The binder covered a short, aspartate-rich loop, the helices on either side of it and part of a further helix on a DUF7674 domain-containing protein from Desulfosporosinus acidiphilus. It was an antibody Fv, numbered here sequentially along each chain. All structures and effects on binding were computational predictions, and none was measured.

Target sequence: MNSFVVNLLKSHGNEELKNRIFSFYEGMATSDDDDIRNVLQVTLLEYLGDDKEILNTAYRYMGIYTKRQSDEIERFLGRK

Starting design: VH: EVQLQQSGPVLVKPGASVKISCKASGYYSEFHSIHWVRQSNGKSLEWIGRISLLKGETSYKHNFKDKASLTVDKSSSTAYMELHSLTSEDSAVYYCARLRPPYWGQGTTLTVSS VL: QAVVTQESALTTSPGETVTLTCRSSTGAITEKSDLNWVQEKPDHLFTGLIAGIDIRMPGVPARFSGSLIGDKAALTITGAQTEDEAIYFCALREGNSWVFGGGTKLTVL

The two are predicted to dock like this:
């Protein structure tokens, strides 16, 4: 999943697939279940910040709750 | 688009039980809990409980744990609240809602005639 | 058990700015708090306005905004309109449960 999303974000096109993936992330980010939000954090969001350009690209597709969780992760990891 | 569609109004006699439905629509609705809230005369809102659409796990406000039973049908994304041993004090409008972010059903009016 | 406190009633006029507040008895409301604001209009019509502290729900007019003021959450209506006459509730997450404030009746004269 992780390398697939990074490679997808590097590619041109596939806008519908990118939007579906980040809609799924927003579904998880809006959950009031702490376990679901933790899965989003540790498995899907943390590695996006390994490359600033990839994170900036991903940010364009993120919903508001996904953006906020990503921002918190980046502050926690000291990458911001 | 998130929508919560509730079953219609109900008139019952004291001592009866009633089951109210709430159908959730929208992408990935199963990641969320359905919350139940009632509004009695005097405009206050009372949180009754919640149920996870994915896990079926429930939490109840203490004073409702013997009054309400929450269930889910995962295949239809429908939550149910059964209310037991009804009295006239249970007459209210009952809502299902998501609270993070806030989306509300249209409400189900329950009238318990004495 | 937390108690969530709101002004019981406020009166404003069209074009004025009005701020409603929401306070928790158990501690400060912060940017990490799970809360929301909802509007109740006749006839029992509930519409989500603000998610969390400051996220405006889709379709909500820009005159509605959320913020923190000290240890309270705030809902501000900048340039109130007559159709904004309604009851406004805040709801605050407490563990696996939620607590509603008593609601603020806003009158626009």
């Amino acid at each position: 999943m992780n390398s697939f999303v990074v490679n997808l974000l590097k590619s041109h096109g596939n806008e519908e697939l990118k939007n579906r993936i980040f809609s799924f992330y927003e579904g998880m980010a809006t959950s009031d279940d702490d376990d679901i939000r933790n899965v989003l954090q540790v498995t899907l969001l943390e590695y996006l910040g390994d490359d600033k350009e990839i994170l900036n690209t991903a940010y364009r597709y993120m919903g508001i709750y996904t953006k906020r969780q990503s921002d918190e992760i980046e502050r926690f990891l000291g990458r911001k | 688009e998130v929508q919560l569609q509730q079953s219609g109004p109900v008139l019952v006699k004291p001592g009866a039980s009633v089951k109210i439905s709430c159908k959730a629509s929208g992408y990935y609705s199963e990641f969320h809990s359905i919350h139940w809230v009632r509004q009695s005369n005097g405009k206050s809102l009372e949180w009754i409980g919640r149920i996870s659409l994915l896990k079926g796990e429930t939490s109840y406000k203490h004073n409702f744990k013997d009054k309400a039973s929450l269930t889910v049908d995962k295949s239809s994304s429908t939550a149910y609240m059964e209310l037991h041993s009804l009295t006239s004090e249970d007459s209210a409008v009952y809502y299902c809602a998501r609270l993070r972010p806030p989306y509300w059903g249209q409400g189900t009016t329950l009238t318990v005639s004495s | 058990q937390a108690v969530v406190t709101q002004e019981s009633a406020l009166t404003t006029s069209p074009g004025e700015t009005v701020t409603l507040t929401c306070r928790s008895s158990t501690g400060a409301i912060t940017e990490k708090s799970d809360l929301n604001w909802v509007q109740e209009k006749p006839d029992h019509l509930f519409t989500g306005l603000i998610a969390g502290i400051d996220i405006r729900m889709p379709g909500v007019p820009a005159r509605f905004s959320g913020s923190l003021i000290g240890d309270k959450a705030a809902l501000t209506i900048t340039g109130a309109q007559t159709e904004d006459e309604a009851i406004y509730f805040c709801a605050l997450r407490e563990g696996n449960s939620w607590v509603f404030g008593g609601g603020t009746k806003l009158t626009v004269l």

At the start, heavy F31 lay against target F24, G27, M28 and I36, and heavy R100 hydrogen-bonded to the backbone of target A29, T30 and S31. Heavy S33, H35 and K55 and light R93 engaged the acidic run from target D32 to D35, while light D54 and I55 met the helix bearing target Y65 and R68. Each step was compared with the parent, the best design up to that point.

Heavy Y28V/F31D/K55V greatly reduced predicted binding. The variant could not be placed reliably on the target. In the parent, heavy Y28 and F31 had covered the helix around target F24, and heavy K55 had formed salt bridges with target D33 and D35. Losing aromatic packing while making the binder more negative beside an acidic loop was a plausible cause, although the individual effects could not be separated.

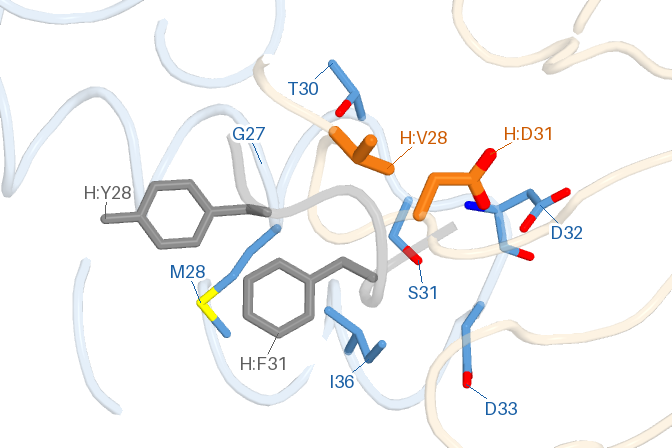
Heavy F31D and Y28V, laid onto the parent's pose near target G27, M28, S31 and I36, with old side chains in gray, new ones in orange and target residues in blue. Only one of the repeated predictions is pictured each time, with dashes for its possible hydrogen bonds; the discussion ignores those that don't recur across predictions.

Light K32G left predicted binding essentially unchanged. Neither lysine nor glycine made a consistent contact with the target, so this CDR-L1 side chain appeared dispensable in the starting design, which remained the parent.

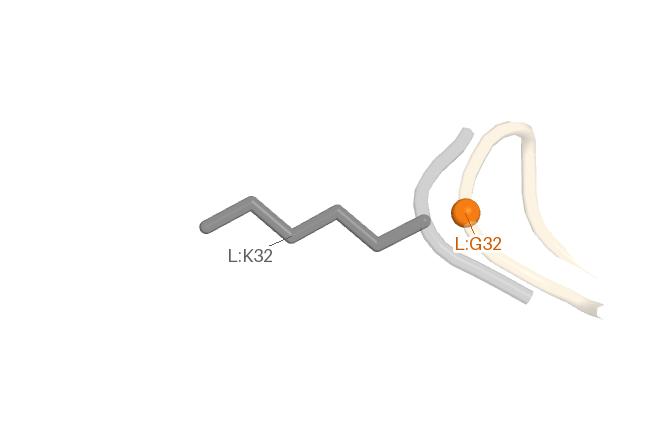
Light K32G, with no target residue near enough to be drawn.

With light D54N, predicted binding was also about the same, and the substitution was not kept. The aspartate in CDR-L2 had formed a salt bridge with target R68, whereas the neutral asparagine found no stable partner. That ion pair evidently contributed little, as is common when water competes for both charges.

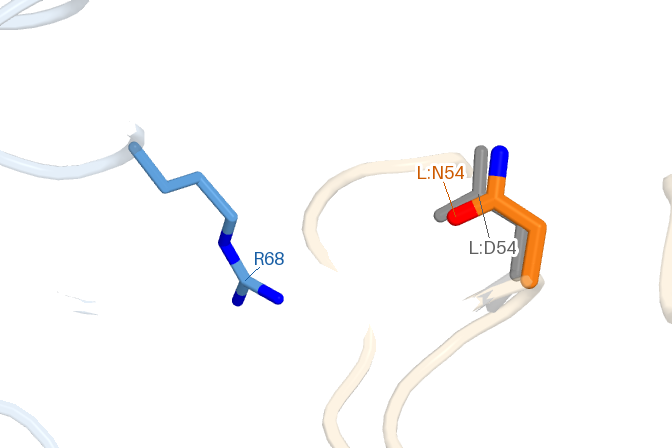
Light D54N beside target R68.

Light R93K made no appreciable difference to predicted binding. The arginine in CDR-L3 had hydrogen-bonded to the backbone of target D32 and paired with target D34, while the lysine only grazed these residues. Retaining a positive charge near the loop may have been sufficient. The parent kept its arginine.

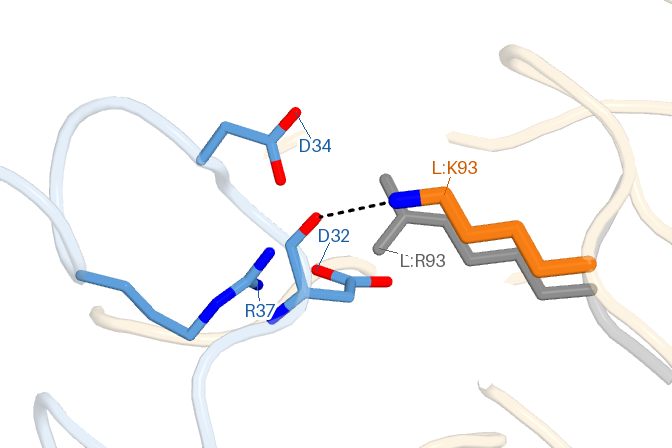
Light R93K with target D32, D34 and R37.

Heavy F31P/R100S/P101V reduced predicted binding. Proline at heavy 31 lost the phenylalanine's packing and its backbone hydrogen bond to target S31. Serine at heavy 100 still touched target D32 but made none of the arginine's bonds to the target backbone. Valine at heavy 101 added target Y65 to an existing contact with target T30, and light D34 gained a salt bridge with target R37. These gains apparently fell short of the combined losses.

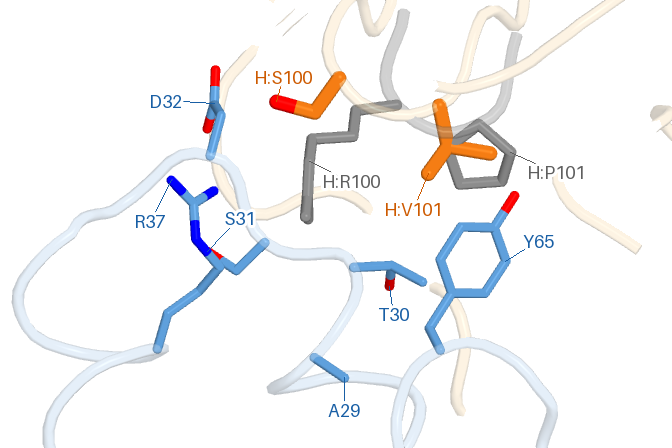
Heavy R100S and P101V with target A29 to D32, R37 and Y65.

Predicted binding fell sharply with heavy F31Y/R100L and light I55L, introduced together. No dependable model of the complex emerged. Tyrosine added a hydroxyl to a ring that had sat in a largely nonpolar patch, leucine at heavy 100 lacked the arginine's hydrogen-bond donors, and leucine at light 55 reshaped a side chain that had rested on target I64, Y65 and R68. Any of these could have contributed.

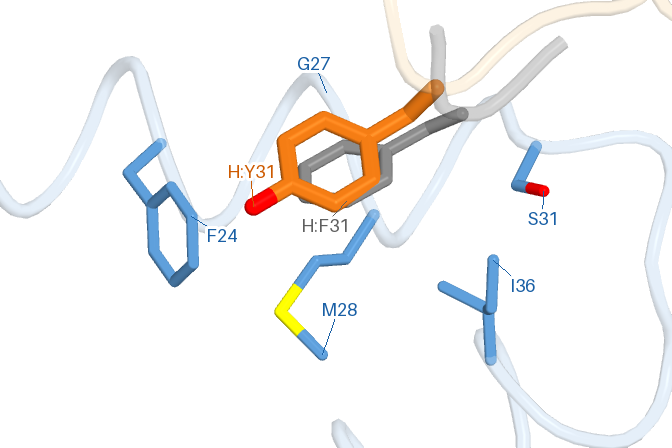
Heavy F31Y with target F24, G27, M28, S31 and I36.

Heavy P101R combined with light D54S/I55V left predicted binding about level with the parent. The arginine touched target T30 as the proline had, the serine gave up the salt bridge to target R68, and the smaller valine reached only target I64 and Y65. Hydrogen bonds from heavy H32 and R100 to target T30 were lost, while the backbone of light G52 gained bonds to target Y65 and R68 and heavy Y28 touched target G27. Gains and losses may have cancelled, and the set was not adopted.

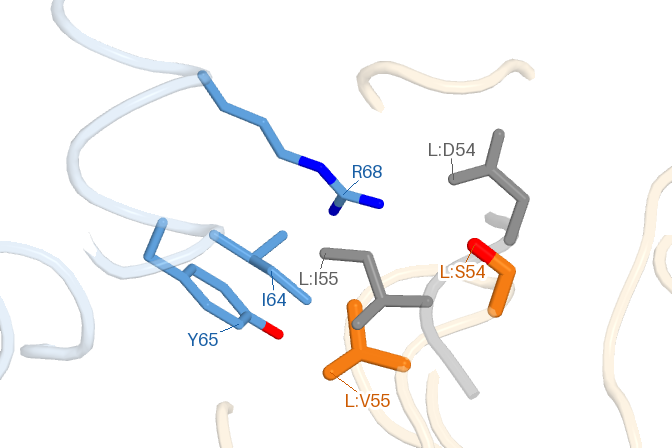
Light I55V and D54S with target I64, Y65 and R68.

Heavy L99E improved predicted binding and was carried forward. The leucine in CDR-H3 had made no lasting contact, and the glutamate sat near target D32, a pairing of like charges that did not itself explain the gain. Around it, however, heavy R50 and light R93 formed salt bridges with target D32, replacing hydrogen bonds from heavy H35 and light R93. Light R93 also released target D34, and the light G52 backbone bonded to target R68. The glutamate may have acted indirectly, by organizing the arginines around target D32.

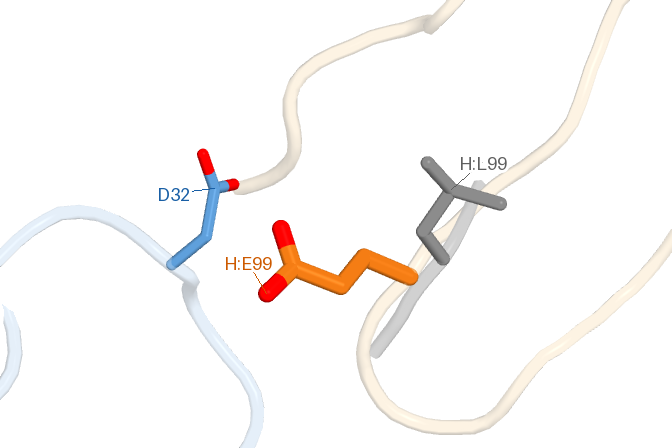
Heavy L99E beside target D32.

In the new parent, heavy H32P reduced predicted binding. The histidine in CDR-H1 had packed against target T30 and hydrogen-bonded to it, whereas proline barely reached it. Heavy P101 also lost target T30, and heavy R100 lost its bond to the backbone of target S31. Proline cannot donate a hydrogen bond and restricts the backbone, so it may have disturbed the neighboring contacts as well as its own.

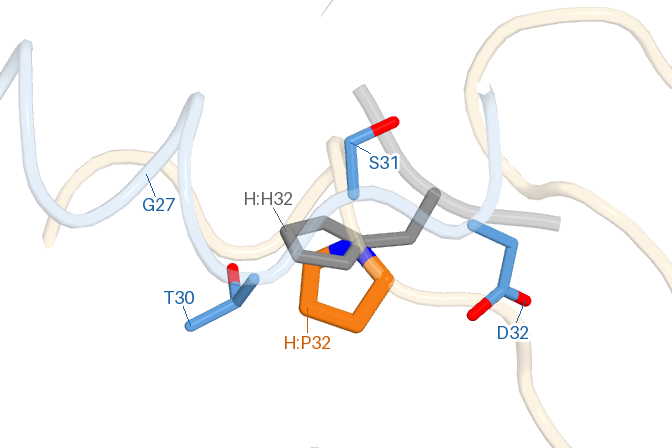
Heavy H32P with target G27, T30, S31 and D32.

Heavy R100L, made alone, caused a large reduction in predicted binding. Leucine kept the contact with target Y65 but lost the hydrogen bonds to the backbone of target A29, T30 and S31, and light R93 lost its salt bridge with target D32. Neither a new bond from heavy H32 to the target T30 backbone nor removal of the charge near target R37 compensated. Backbone carbonyls at the end of a helix often lack internal partners, which probably made this site well suited to arginine.

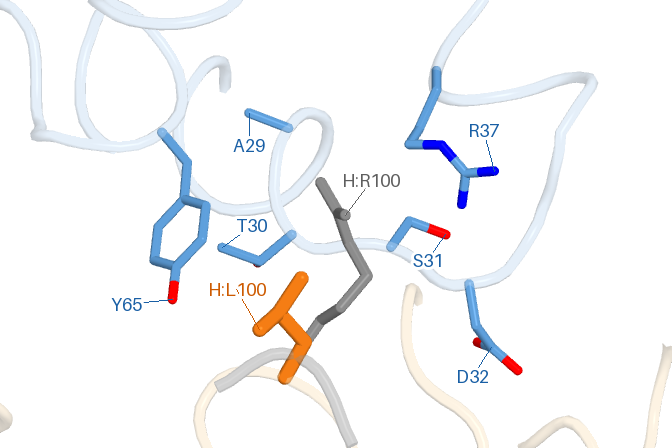
Heavy R100L with target A29 to D32, R37 and Y65.

Predicted binding improved with light G52T, which joined the parent. Glycine had offered only a backbone hydrogen bond to target R68. Threonine instead packed against target Y65 and hydrogen-bonded to it. A small side chain with both a methyl and a hydroxyl appeared to match the tyrosine, which likewise has nonpolar and polar parts.

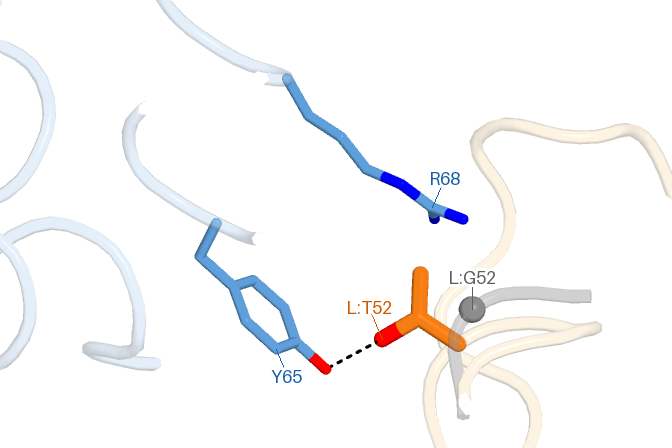
Light G52T with target Y65 and R68.

Heavy S29F/S52D/L54W improved predicted binding further, and all three substitutions were retained. In CDR-H2, leucine at heavy 54 had only brushed target I36, whereas tryptophan lay against both target D33 and I36. Aspartate at heavy 52 made a new contact with target D33 despite their like charges, and heavy 29 had no consistent contact before or after. Heavy K55 gained packing against target D33 and a salt bridge with target D34, while heavy Y28 lost target G27. The larger ring was a plausible contributor, but this step did not isolate it.

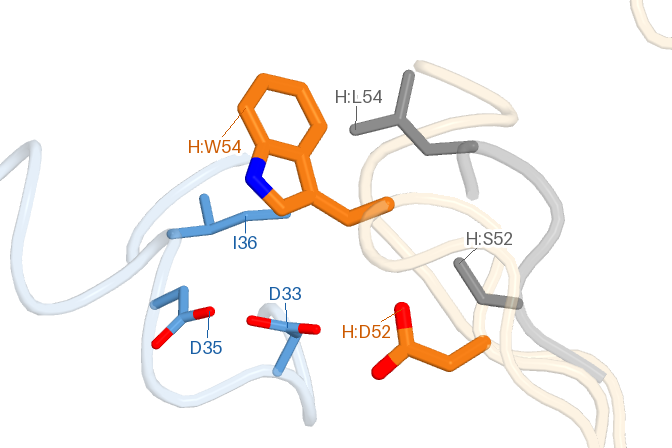
Heavy L54W and S52D with target D33, D35 and I36.

Heavy K55H markedly reduced predicted binding. The lysine had formed salt bridges with target D33, D34 and D35, whereas histidine managed only a hydrogen bond to target D33. Light R93 also lost its pairing with target D32, and packing by heavy D52 and light T52 gave way to contacts from heavy E99 and P101. Histidine is shorter and mostly uncharged at neutral pH, which probably made it a poor partner for clustered carboxylates.

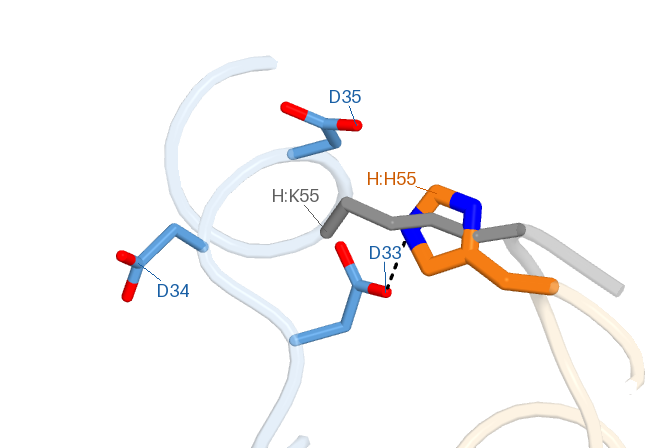
Heavy K55H with target D33, D34 and D35.

A large reduction in predicted binding followed heavy R100T. Threonine made none of the arginine's bonds to the target backbone and scarcely reached target Y65. The binder shifted, and heavy D52 and K55 no longer packed against target D33. A short polar side chain apparently could not span the distance that arginine had covered.

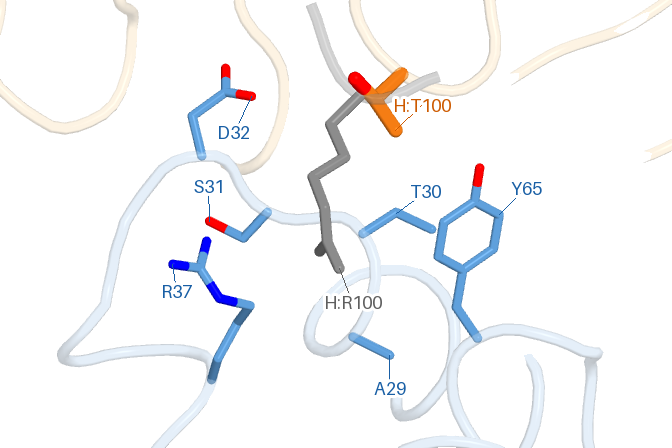
Heavy R100T with target A29 to D32, R37 and Y65.

Heavy W54D strongly reduced predicted binding and left the binder without a well-defined position. The substitution removed the ring that had covered target D33 and I36 and introduced a carboxylate beside the acidic loop. Lost packing and charge repulsion were both likely causes, so the result did not establish how much tryptophan had added over leucine.

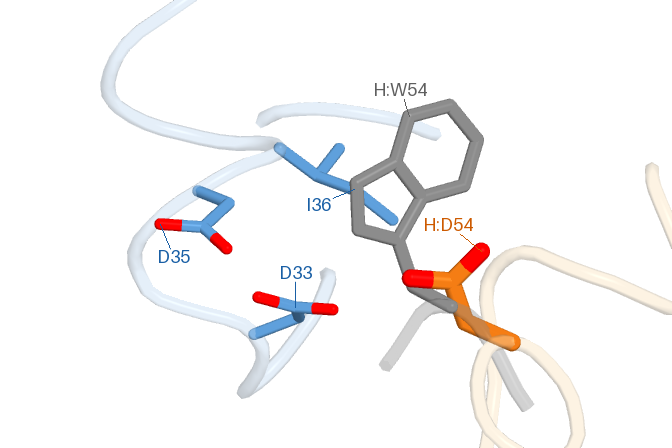
Heavy W54D with target D33, D35 and I36.

With heavy R100K, predicted binding was greatly reduced. Lysine still touched target T30 and Y65 but lost the hydrogen bonds to the target backbone. The binder moved, so that heavy F31 left target G27 and M28, heavy Y28 exchanged target F24 for R20 and S23, and heavy E30 paired with target R20. Positive charge alone was thus insufficient, suggesting that the site depended on arginine's flat guanidinium group and its several donors.

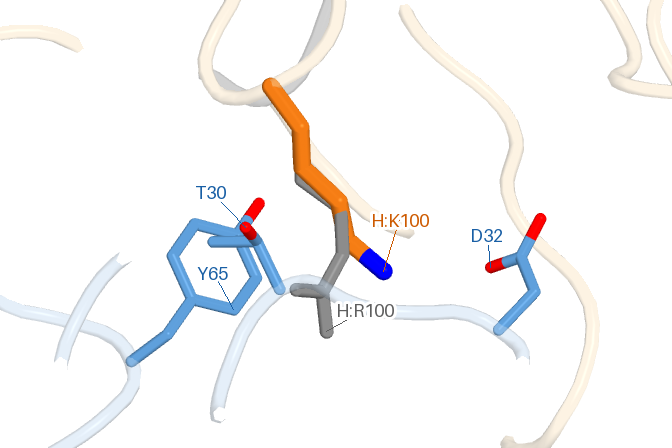
Heavy R100K with target T30, D32 and Y65, with the parent laid onto the variant's pose.

Heavy K55R/R100L together with light A51P reduced predicted binding by a wide margin, and no reliable arrangement was obtained. Heavy K55R preserved the charge facing the target aspartates, while light A51P altered a framework residue that had only skimmed target Y65. Heavy R100L had already been very costly alone and could account for the result, leaving the other two substitutions unresolved.

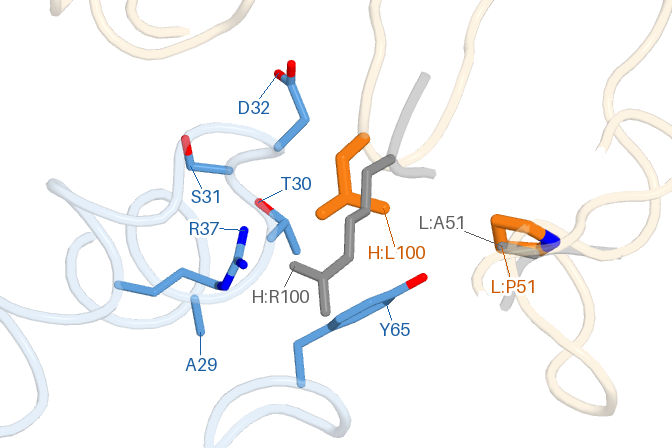
Heavy R100L and light A51P, laid onto the parent's pose near target A29 to D32, R37 and Y65.

The best design carried heavy S29F/S52D/L54W/L99E and light G52T. Its predicted binding was greatly improved over the start, although the modelled interface was only moderately certain.

Final design: VH: EVQLQQSGPVLVKPGASVKISCKASGYYFEFHSIHWVRQSNGKSLEWIGRIDLWKGETSYKHNFKDKASLTVDKSSSTAYMELHSLTSEDSAVYYCARERPPYWGQGTTLTVSS VL: QAVVTQESALTTSPGETVTLTCRSSTGAITEKSDLNWVQEKPDHLFTGLIATIDIRMPGVPARFSGSLIGDKAALTITGAQTEDEAIYFCALREGNSWVFGGGTKLTVL

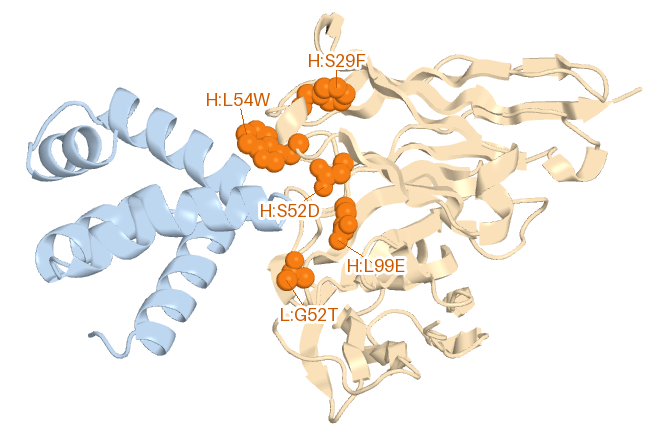
The final complex, with the target in pale blue, the binder in pale orange and side chains that differ from the start as orange spheres.

Overall, the predictions favored a binder that gripped the target's acidic loop and the helix end preceding it. They called for arginine at heavy 100 against the backbone of target A29 to S31, lysine at heavy 55 against target D33 to D35, and histidine at heavy 32 against target T30. Glutamate at heavy 99 was favored, possibly because it helped heavy R50 and light R93 engage target D32. Beside these polar contacts, the best design placed threonine at light 52 against target Y65, tryptophan at heavy 54 over target D33 and I36, and phenylalanine at heavy 31 over target F24 and M28, although heavy 31 was only ever varied alongside other positions. The salt bridge from light 54 to target R68 appeared optional. The changes to avoid were replacing heavy R100, even with lysine, weakening the charge at heavy 55, and introducing proline at heavy 32 or aspartate at heavy 54.